# Mutating a minibinder against a Leptospira SnoaL-like protein

The target is a SnoaL-like domain-containing protein from Leptospira.

Target sequence: MNAQSIRKKVNRLNEMILAGNVIEAFQEFYHPAVVMQENTQNPTVGFEENLAREKDFVAKVKWNLEKVLGTIVDEENNRSIVEWELDYVHKEWGHIKATQASVQTWKDGKIFHERFYYTVK

Starting binder sequence: RVEDMSLEDLEELIGRLERALAELEAREEEMDATFDPETATPQEKIDYKQRKKRRKKVAKQLKRVKRIYEEKKQQEQQQ

Predicted complex (target, then binder):
Amino acid sequence: MNAQSIRKKVNRLNEMILAGNVIEAFQEFYHPAVVMQENTQNPTVGFEENLAREKDFVAKVKWNLEKVLGTIVDEENNRSIVEWELDYVHKEWGHIKATQASVQTWKDGKIFHERFYYTVK
Amino acid sequence: RVEDMSLEDLEELIGRLERALAELEAREEEMDATFDPETATPQEKIDYKQRKKRRKKVAKQLKRVKRIYEEKKQQEQQQ
């Protein structure tokens, strides 16, 4: 049985996110020991803690725009980069407009590490 | 679910939690050496307290995951 390529997995992940199936996508594509980090903030370790953060975010956000600008995949090193254009209103943070890069490292067909890079104002 | 994780995945999670805790502890030691409550700004006092709260949370996570790991390891050794 051949594993799906990282490009196919990232494309499917992005499609699910854009369709609003964020929690389902997280459950399908994220490793039990995943580490997630925003910029230089302290990382959040483990599936349970990161899932809770995703659920909290989804519950508080209304999207004006969510768009993939590009996807770069390095199959040989198990890495991907997705560039996003985001425009949303968050209950607690107000109106957010950002372009961000999501840098993903894959292990066993799942995201093992993800770091988001974006400008802080 | 942490309870449903394989021993291999639990070992990986423990290692990642241990690394995160060590980094938070090192940063706390550095900040403790330079933090002065008489001269710290209100924002600096808030950041100091939030960092300690985060370290305590990661330590609690690690303790819980280690307990689950040892219990699962013993169950598999009894088979």

All structures and binding effects described here come from computation, not from experiment.

## Design 1: E12D

The starting binder is the first reference. Its Glu12, on helix 1, forms a salt bridge with target Lys107 and rests against Ala33 and Phe112. E12D shortens this side chain by one methylene.

The mutation is expected to enhance affinity, and this design becomes the reference. Asp12 keeps the salt bridge and the Phe112 contact but leaves Ala33, while binder Asp9 now sits near the like-charged target Asp108. The shorter acid may hold Lys107 with less loss of conformational freedom.

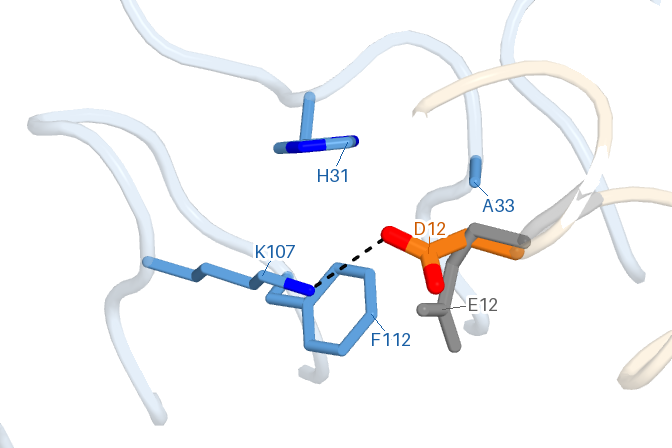
E12D, with the old side chain in gray, the new one in orange, and target His31, Ala33, Lys107 and Phe112 in blue. The close-ups each come from a single predicted structure, whose polar contacts are dashed; a bond that most other predictions lack is treated as absent in the text.

## Design 2: L17V and R51M

L17V changes a helix 1 leucine that lies against target Val45. R51M removes the charge from a helix 2 residue that only grazes target Asn42.

Predicted affinity falls sharply, so the reference stands. The binder has no reliable placement from which to read new contacts. A shorter, β-branched valine could fall short of Val45 and suits a helix less well, but its effect cannot be separated from that of R51M.

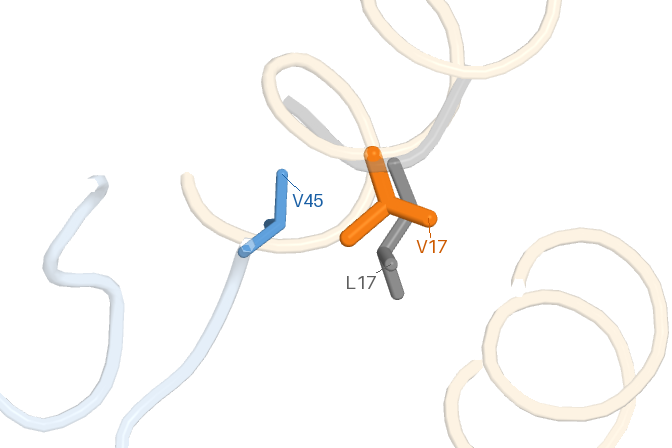
L17V, overlaid on the reference pose, beside target Val45.

## Design 3: V2H and R54H

V2H alters the binder's N-terminal loop, where Val2 contacts target Glu48 and hydrogen-bonds to it through its own backbone. R54H replaces a helix 2 arginine that leans on target Asn42 and hydrogen-bonds to the Pro43 backbone.

Affinity is expected to stay about the same, and neither mutation is kept. His2 only brushes Glu48, and His54 retains just the Asn42 contact. Binder Glu3 is no longer close to Glu48, so reduced repulsion may offset the lost hydrogen bonds.

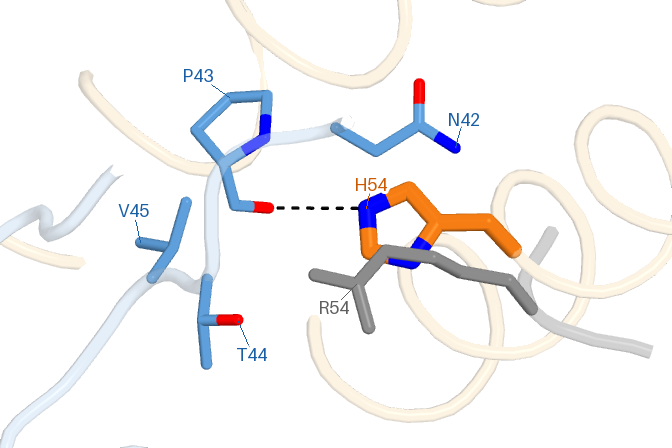
R54H with target Asn42, Pro43, Thr44 and Val45.

## Design 4: M5L and K57S

Binder Met5, in the N-terminal loop, sits against target Pro32, and Lys57 on helix 2 forms a salt bridge with target Glu49. M5L gives the first a branched side chain, and K57S makes the second short and neutral.

Together they are expected to reduce affinity greatly and are set aside. No convincing bound arrangement emerges. Serine cannot replace the salt bridge, and leucine may fit Pro32 less well than flexible methionine. Either could be responsible.

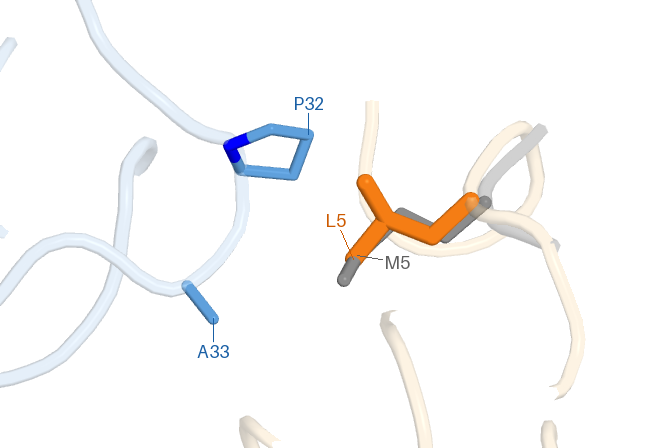
M5L, superimposed on the reference pose, near target Pro32 and Ala33.

## Design 5: A20T and L24N

A20T and L24N put polar groups at two helix 1 positions that make only glancing contact, Ala20 with target Val45 and Leu24 with target Asn42.

The prediction is for reduced affinity, leaving the reference unchanged. Thr20 now packs against Val45, while Asn24 still scarcely reaches Asn42, so the contacts do not explain the loss. Both new residues favor helices less than the old ones, which may matter more.

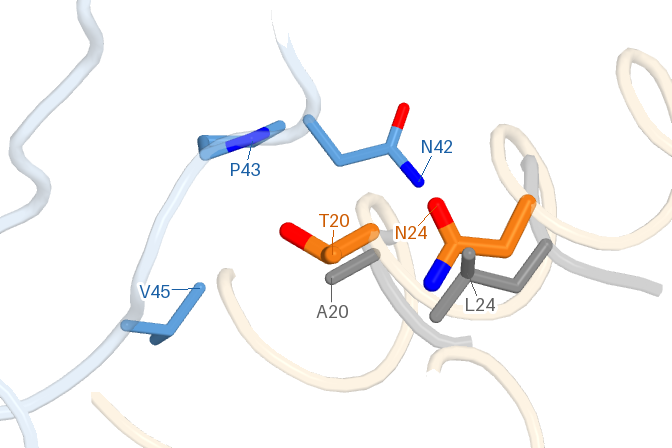
A20T and L24N with target Asn42, Pro43 and Val45.

## Design 6: R16E

Arg16, on binder helix 1, hydrogen-bonds to the backbone of target Ala33 and Phe112 and lies across Val35 and Phe112. R16E reverses its charge.

This single mutation is expected to reduce affinity severely and is dropped. The binder's position becomes uncertain. Arginine presumably donates its hydrogen bonds to backbone carbonyls, whereas glutamate would face those oxygens with a negative charge and no donor.

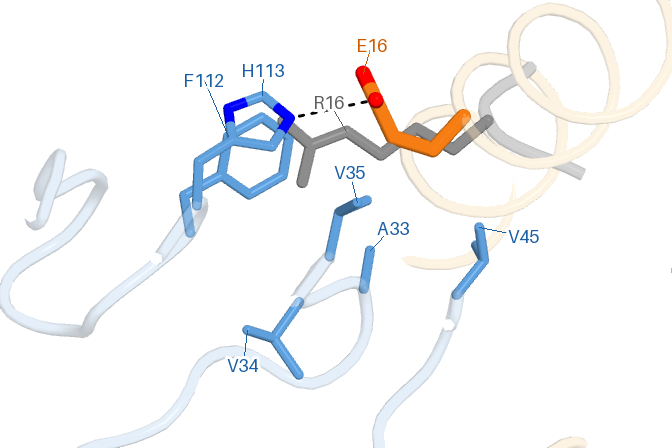
R16E with target Ala33, Val35 and Phe112 among the surrounding residues.

## Design 7: R16N

R16N puts a short, neutral amide in place of the same arginine, which touches target Val35 and Phe112 and bonds to the Ala33 and Phe112 backbone.

Little change in affinity is predicted, and the reference keeps Arg16. Asn16 preserves the Ala33 hydrogen bond and the Val35 contact but lets go of Phe112. Elsewhere, target Glu48 loses both its contacts with binder Val2 and its unfavorable proximity to binder Glu3. Set against R16E, this suggests that position 16 needs a hydrogen-bond donor more than a positive charge.

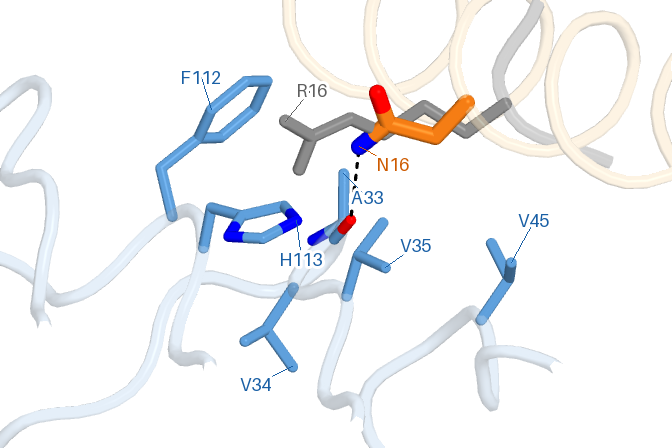
R16N beside target Ala33, Val34, Val35 and Phe112.

## Design 8: R1S and R51E

R1S trims the binder's first residue, which rests on target Phe47. R51E reverses the charge of the helix 2 arginine at the fringe of target Asn42.

The pair is expected to enhance affinity, and both join E12D in the reference. Ser1 only skims target Glu48, and Glu51 remains marginal at Asn42, but binder Arg27 gains a hydrogen bond to Asn42. An acid on the strongly basic helix 2 might help position Arg27, although neither mutation can be credited alone.

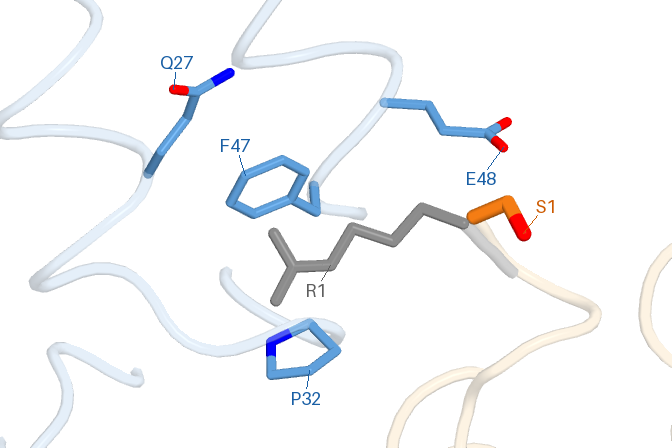
R1S with target Gln27, Pro32, Phe47 and Glu48.

## Design 9: V2Y and D9F

V2Y and D9F introduce two aromatic rings. In the reference, binder Val2 contacts target Glu48, and Asp9 on helix 1 lies close to another acid, target Asp108.

A large drop in affinity is predicted, and neither ring is carried forward. Yet Tyr2 touches Glu48 and hydrogen-bonds to the target backbone at Phe47 and Glu48, while Phe9 meets target His31, Pro32 and Asp108. These added contacts do not account for the result. Perhaps the bulk disturbs how the rest of the binder seats.

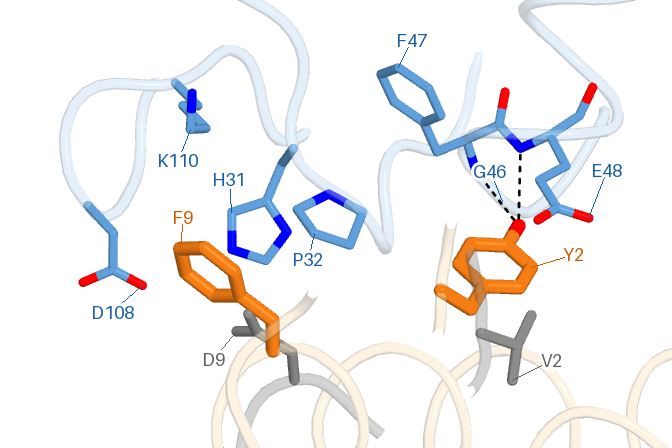
D9F and V2Y near target His31, Pro32, Phe47, Glu48 and Asp108.

## Design 10: M5Q and K57R

M5Q places a polar amide where binder Met5 meets target Pro32. K57R exchanges the lysine paired with target Glu49 for another positive residue.

These mutations are expected to reduce affinity steeply, so the reference holds. The complex cannot be modelled with confidence. Since position 57 keeps its charge, lost hydrophobic contact at Pro32 is a tempting explanation, but this design and design 4 both change the two positions together.

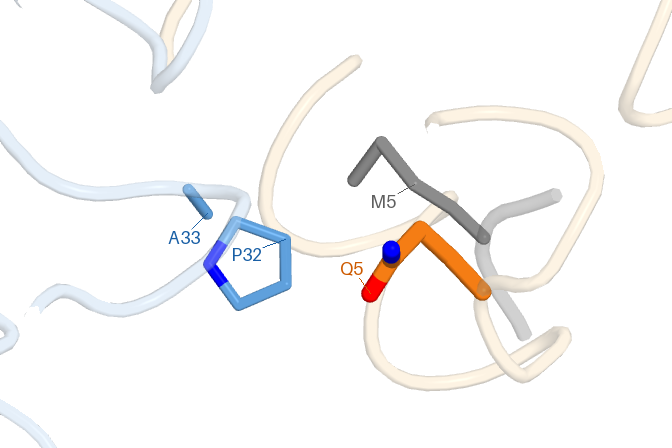
M5Q next to target Pro32 and Ala33.

## Design 11: R16L and L17F

R16L and L17F alter neighbors on helix 1. Arg16 bonds to the target backbone at Ala33 and Phe112 and covers Val35 and Phe112, while Leu17 contacts target Val45.

Computed affinity is far lower, and both mutations are discarded. There is no dependable pose to inspect. Leucine's side chain cannot donate a hydrogen bond, and phenylalanine may crowd Val45, so both are plausible causes.

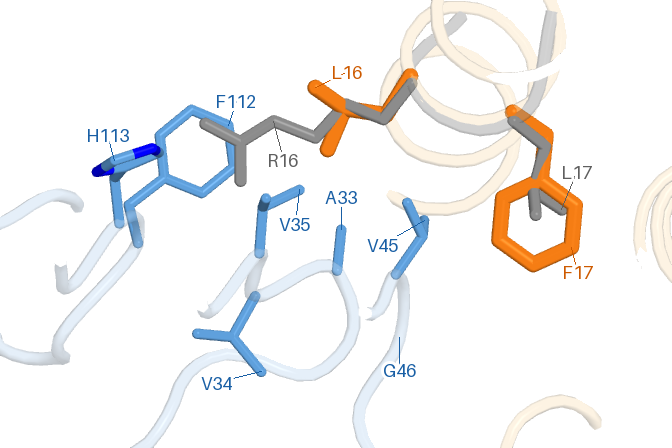
R16L and L17F, overlaid on the reference pose, with target Ala33, Val35, Val45 and Phe112.

## Design 12: Q61M and R64K

On binder helix 2, Gln61 lightly touches target Glu49 and Arg64 forms a salt bridge with target Glu48. Q61M removes the amide, and R64K keeps the charge on a shorter side chain.

The combination is expected to reduce affinity substantially and is not adopted. Neither new residue holds a consistent contact with the target. This end of the helix may need polar groups with suitable reach to engage the acidic patch, though each mutation's share is unknown.

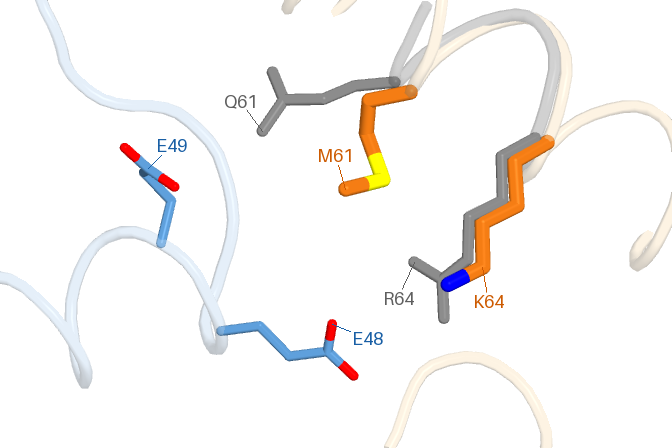
Q61M and R64K with target Glu48 and Glu49.

## Design 13: R16N

R16N returns, now in the reference carrying Ser1 and Glu51. Here Arg16 still bonds to the backbone of target Ala33 and Phe112 and contacts Val35 and Phe112.

Predicted affinity is again essentially unchanged, and the reference stays. Asn16 keeps the Ala33 bond and both packing partners. Binder Leu24 settles against target Asn42, and binder Arg27 bonds to the backbone of target Thr40. However, the salt bridges from binder Lys57 and Arg64 disappear, and Asp12 approaches target Asp108. The gains and losses may roughly cancel.

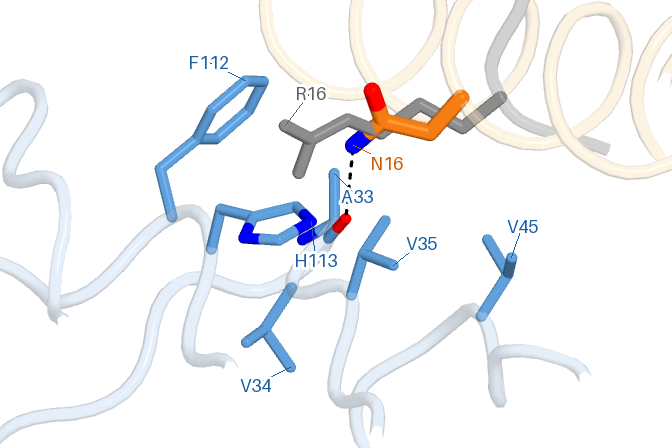
R16N with target Ala33, Val35, Phe112 and His113.

## Design 14: R16L and Q61K

R16L replaces the binder arginine that bonds to the backbone of target Ala33 and Phe112. Q61K adds a positive charge where Gln61 just reaches target Glu49.

Much weaker binding is predicted, and neither is retained. The binder finds no well-defined position on the target. Leu16 is shared with design 11, which fits the need for a donor there, although R16L is never tested alone.

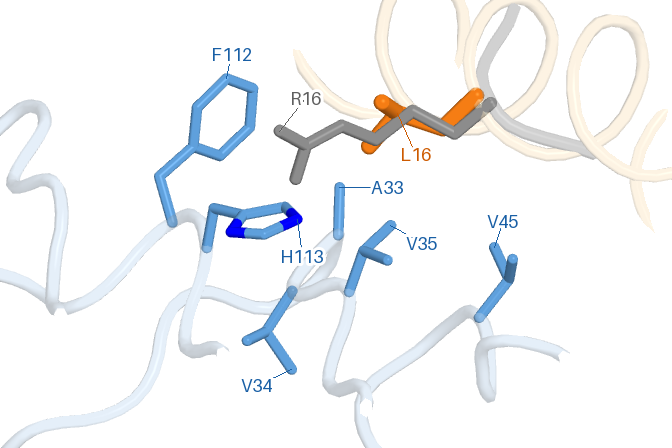
R16L, placed on the reference pose, near target Ala33, Val35 and Phe112.

## Design 15: E8Y and L13F

E8Y and L13F enlarge two helix 1 residues. Glu8 sits near the like-charged target Asp108, and Leu13 fits against target Ala33.

This design is expected to reduce affinity by a wide margin and does not replace the reference. Its pose is too uncertain to assign contacts. Any relief of repulsion seems to be outweighed, possibly because the helix lies too close to the Ala33 loop to accommodate larger rings.

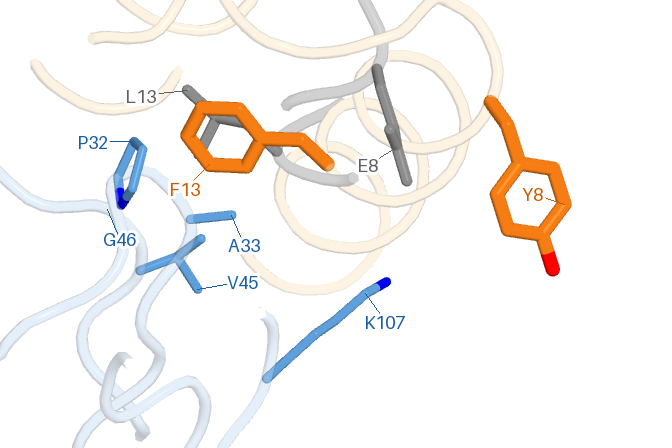
L13F and E8Y with target Pro32, Ala33, Val45, Gly46 and Lys107.

## Design 16: R16N and R54A

R16N is now paired with R54A. Binder Arg16 makes its hydrogen bonds to the backbone of target Ala33 and Phe112, and Arg54 on helix 2 simply rests against target Asn42.

Enhanced affinity is expected, making this the new reference. Asn16 bonds to Ala33 and contacts target Val35 and Phe112, and Ala54 still reaches Asn42, now joined by binder Leu24. Binder Asp9 leaves target Asp108 for Pro32, although Asp12 moves near Asp108 and Arg64 loses its salt bridge to target Glu48.

Because R16N alone makes little difference in the same background, the gain points to R54A, at least alongside Asn16. A small, helix-favoring alanine probably lets the binder sit more comfortably against the Asn42 loop.

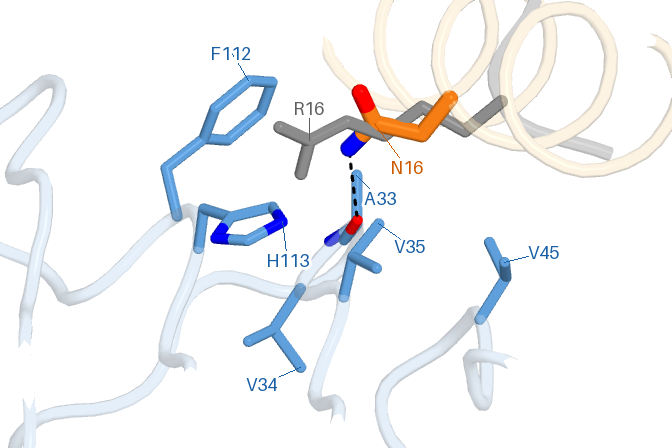
R16N among target Ala33, Val35, Val45 and Phe112.

## Design 17: R27Q

Arg27, on binder helix 1, hydrogen-bonds to target Asn42 and to the backbone of Thr40. R27Q substitutes a shorter, uncharged side chain.

The mutation is expected to reduce affinity, so Arg27 stays. Gln27 makes only slight contact with Asn42, and binder Glu51 also loses a hydrogen bond to that residue. Arginine's length and charge appear to organize a small polar network around this target loop.

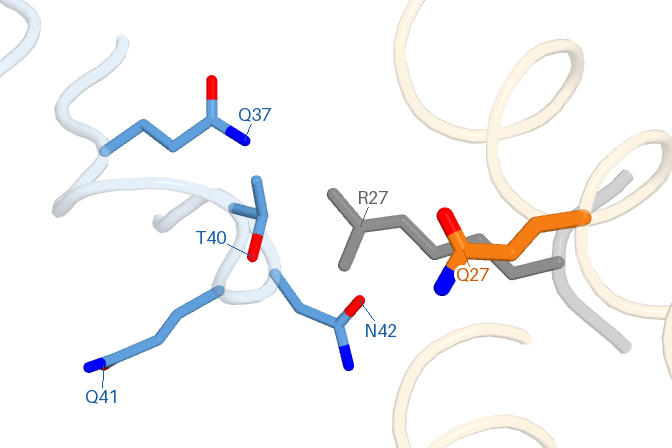
R27Q with target Gln37, Thr40, Gln41 and Asn42.

## The final binder and what the target favors

Design 16 is the best of the series. It carries R1S, E12D, R16N, R51E and R54A, its interface is modelled with confidence, and its predicted affinity is far above that of the starting binder.

Final binder sequence: SVEDMSLEDLEDLIGNLERALAELEAREEEMDATFDPETATPQEKIDYKQEKKARKKVAKQLKRVKRIYEEKKQQEQQQ

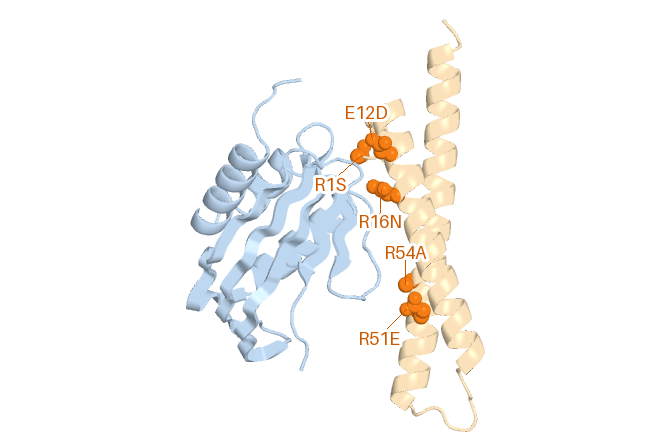
The whole final complex, with the target in pale blue, the binder in pale orange and the side chains that differ from the start as orange spheres.

The predictions favor an interface carried mainly by binder helix 1. Position 12 suits a short acid paired with target Lys107. Position 16 suits a hydrogen-bond donor, asparagine or arginine, that meets the target's Ala33 backbone beside Val35 and Phe112. Binder Met5, Leu13 and Leu17 supply nonaromatic hydrophobic contacts to target Pro32, Ala33 and Val45, respectively, and seem best preserved, though that evidence comes only from paired mutations.

Around target Asn42, the favored arrangement is a long, positive Arg27, supported by acidic Glu51, hydrophobic Leu24 and small Ala54. Farther along helix 2, Gln61 bonds to the backbone of target Val45. The final model has no salt bridges to target Glu48 or Glu49, yet every paired change involving binder Lys57, Gln61 or Arg64 greatly lowers predicted affinity, so these residues cannot be assumed dispensable.

The predictions argue against an acid, and probably leucine, at position 16, and against shortening Arg27 to glutamine. They also disfavor the tested pairs that add aromatic bulk to the N-terminal loop and helix 1, or put poorer helix formers on the binding face, even where the model shows extra contacts.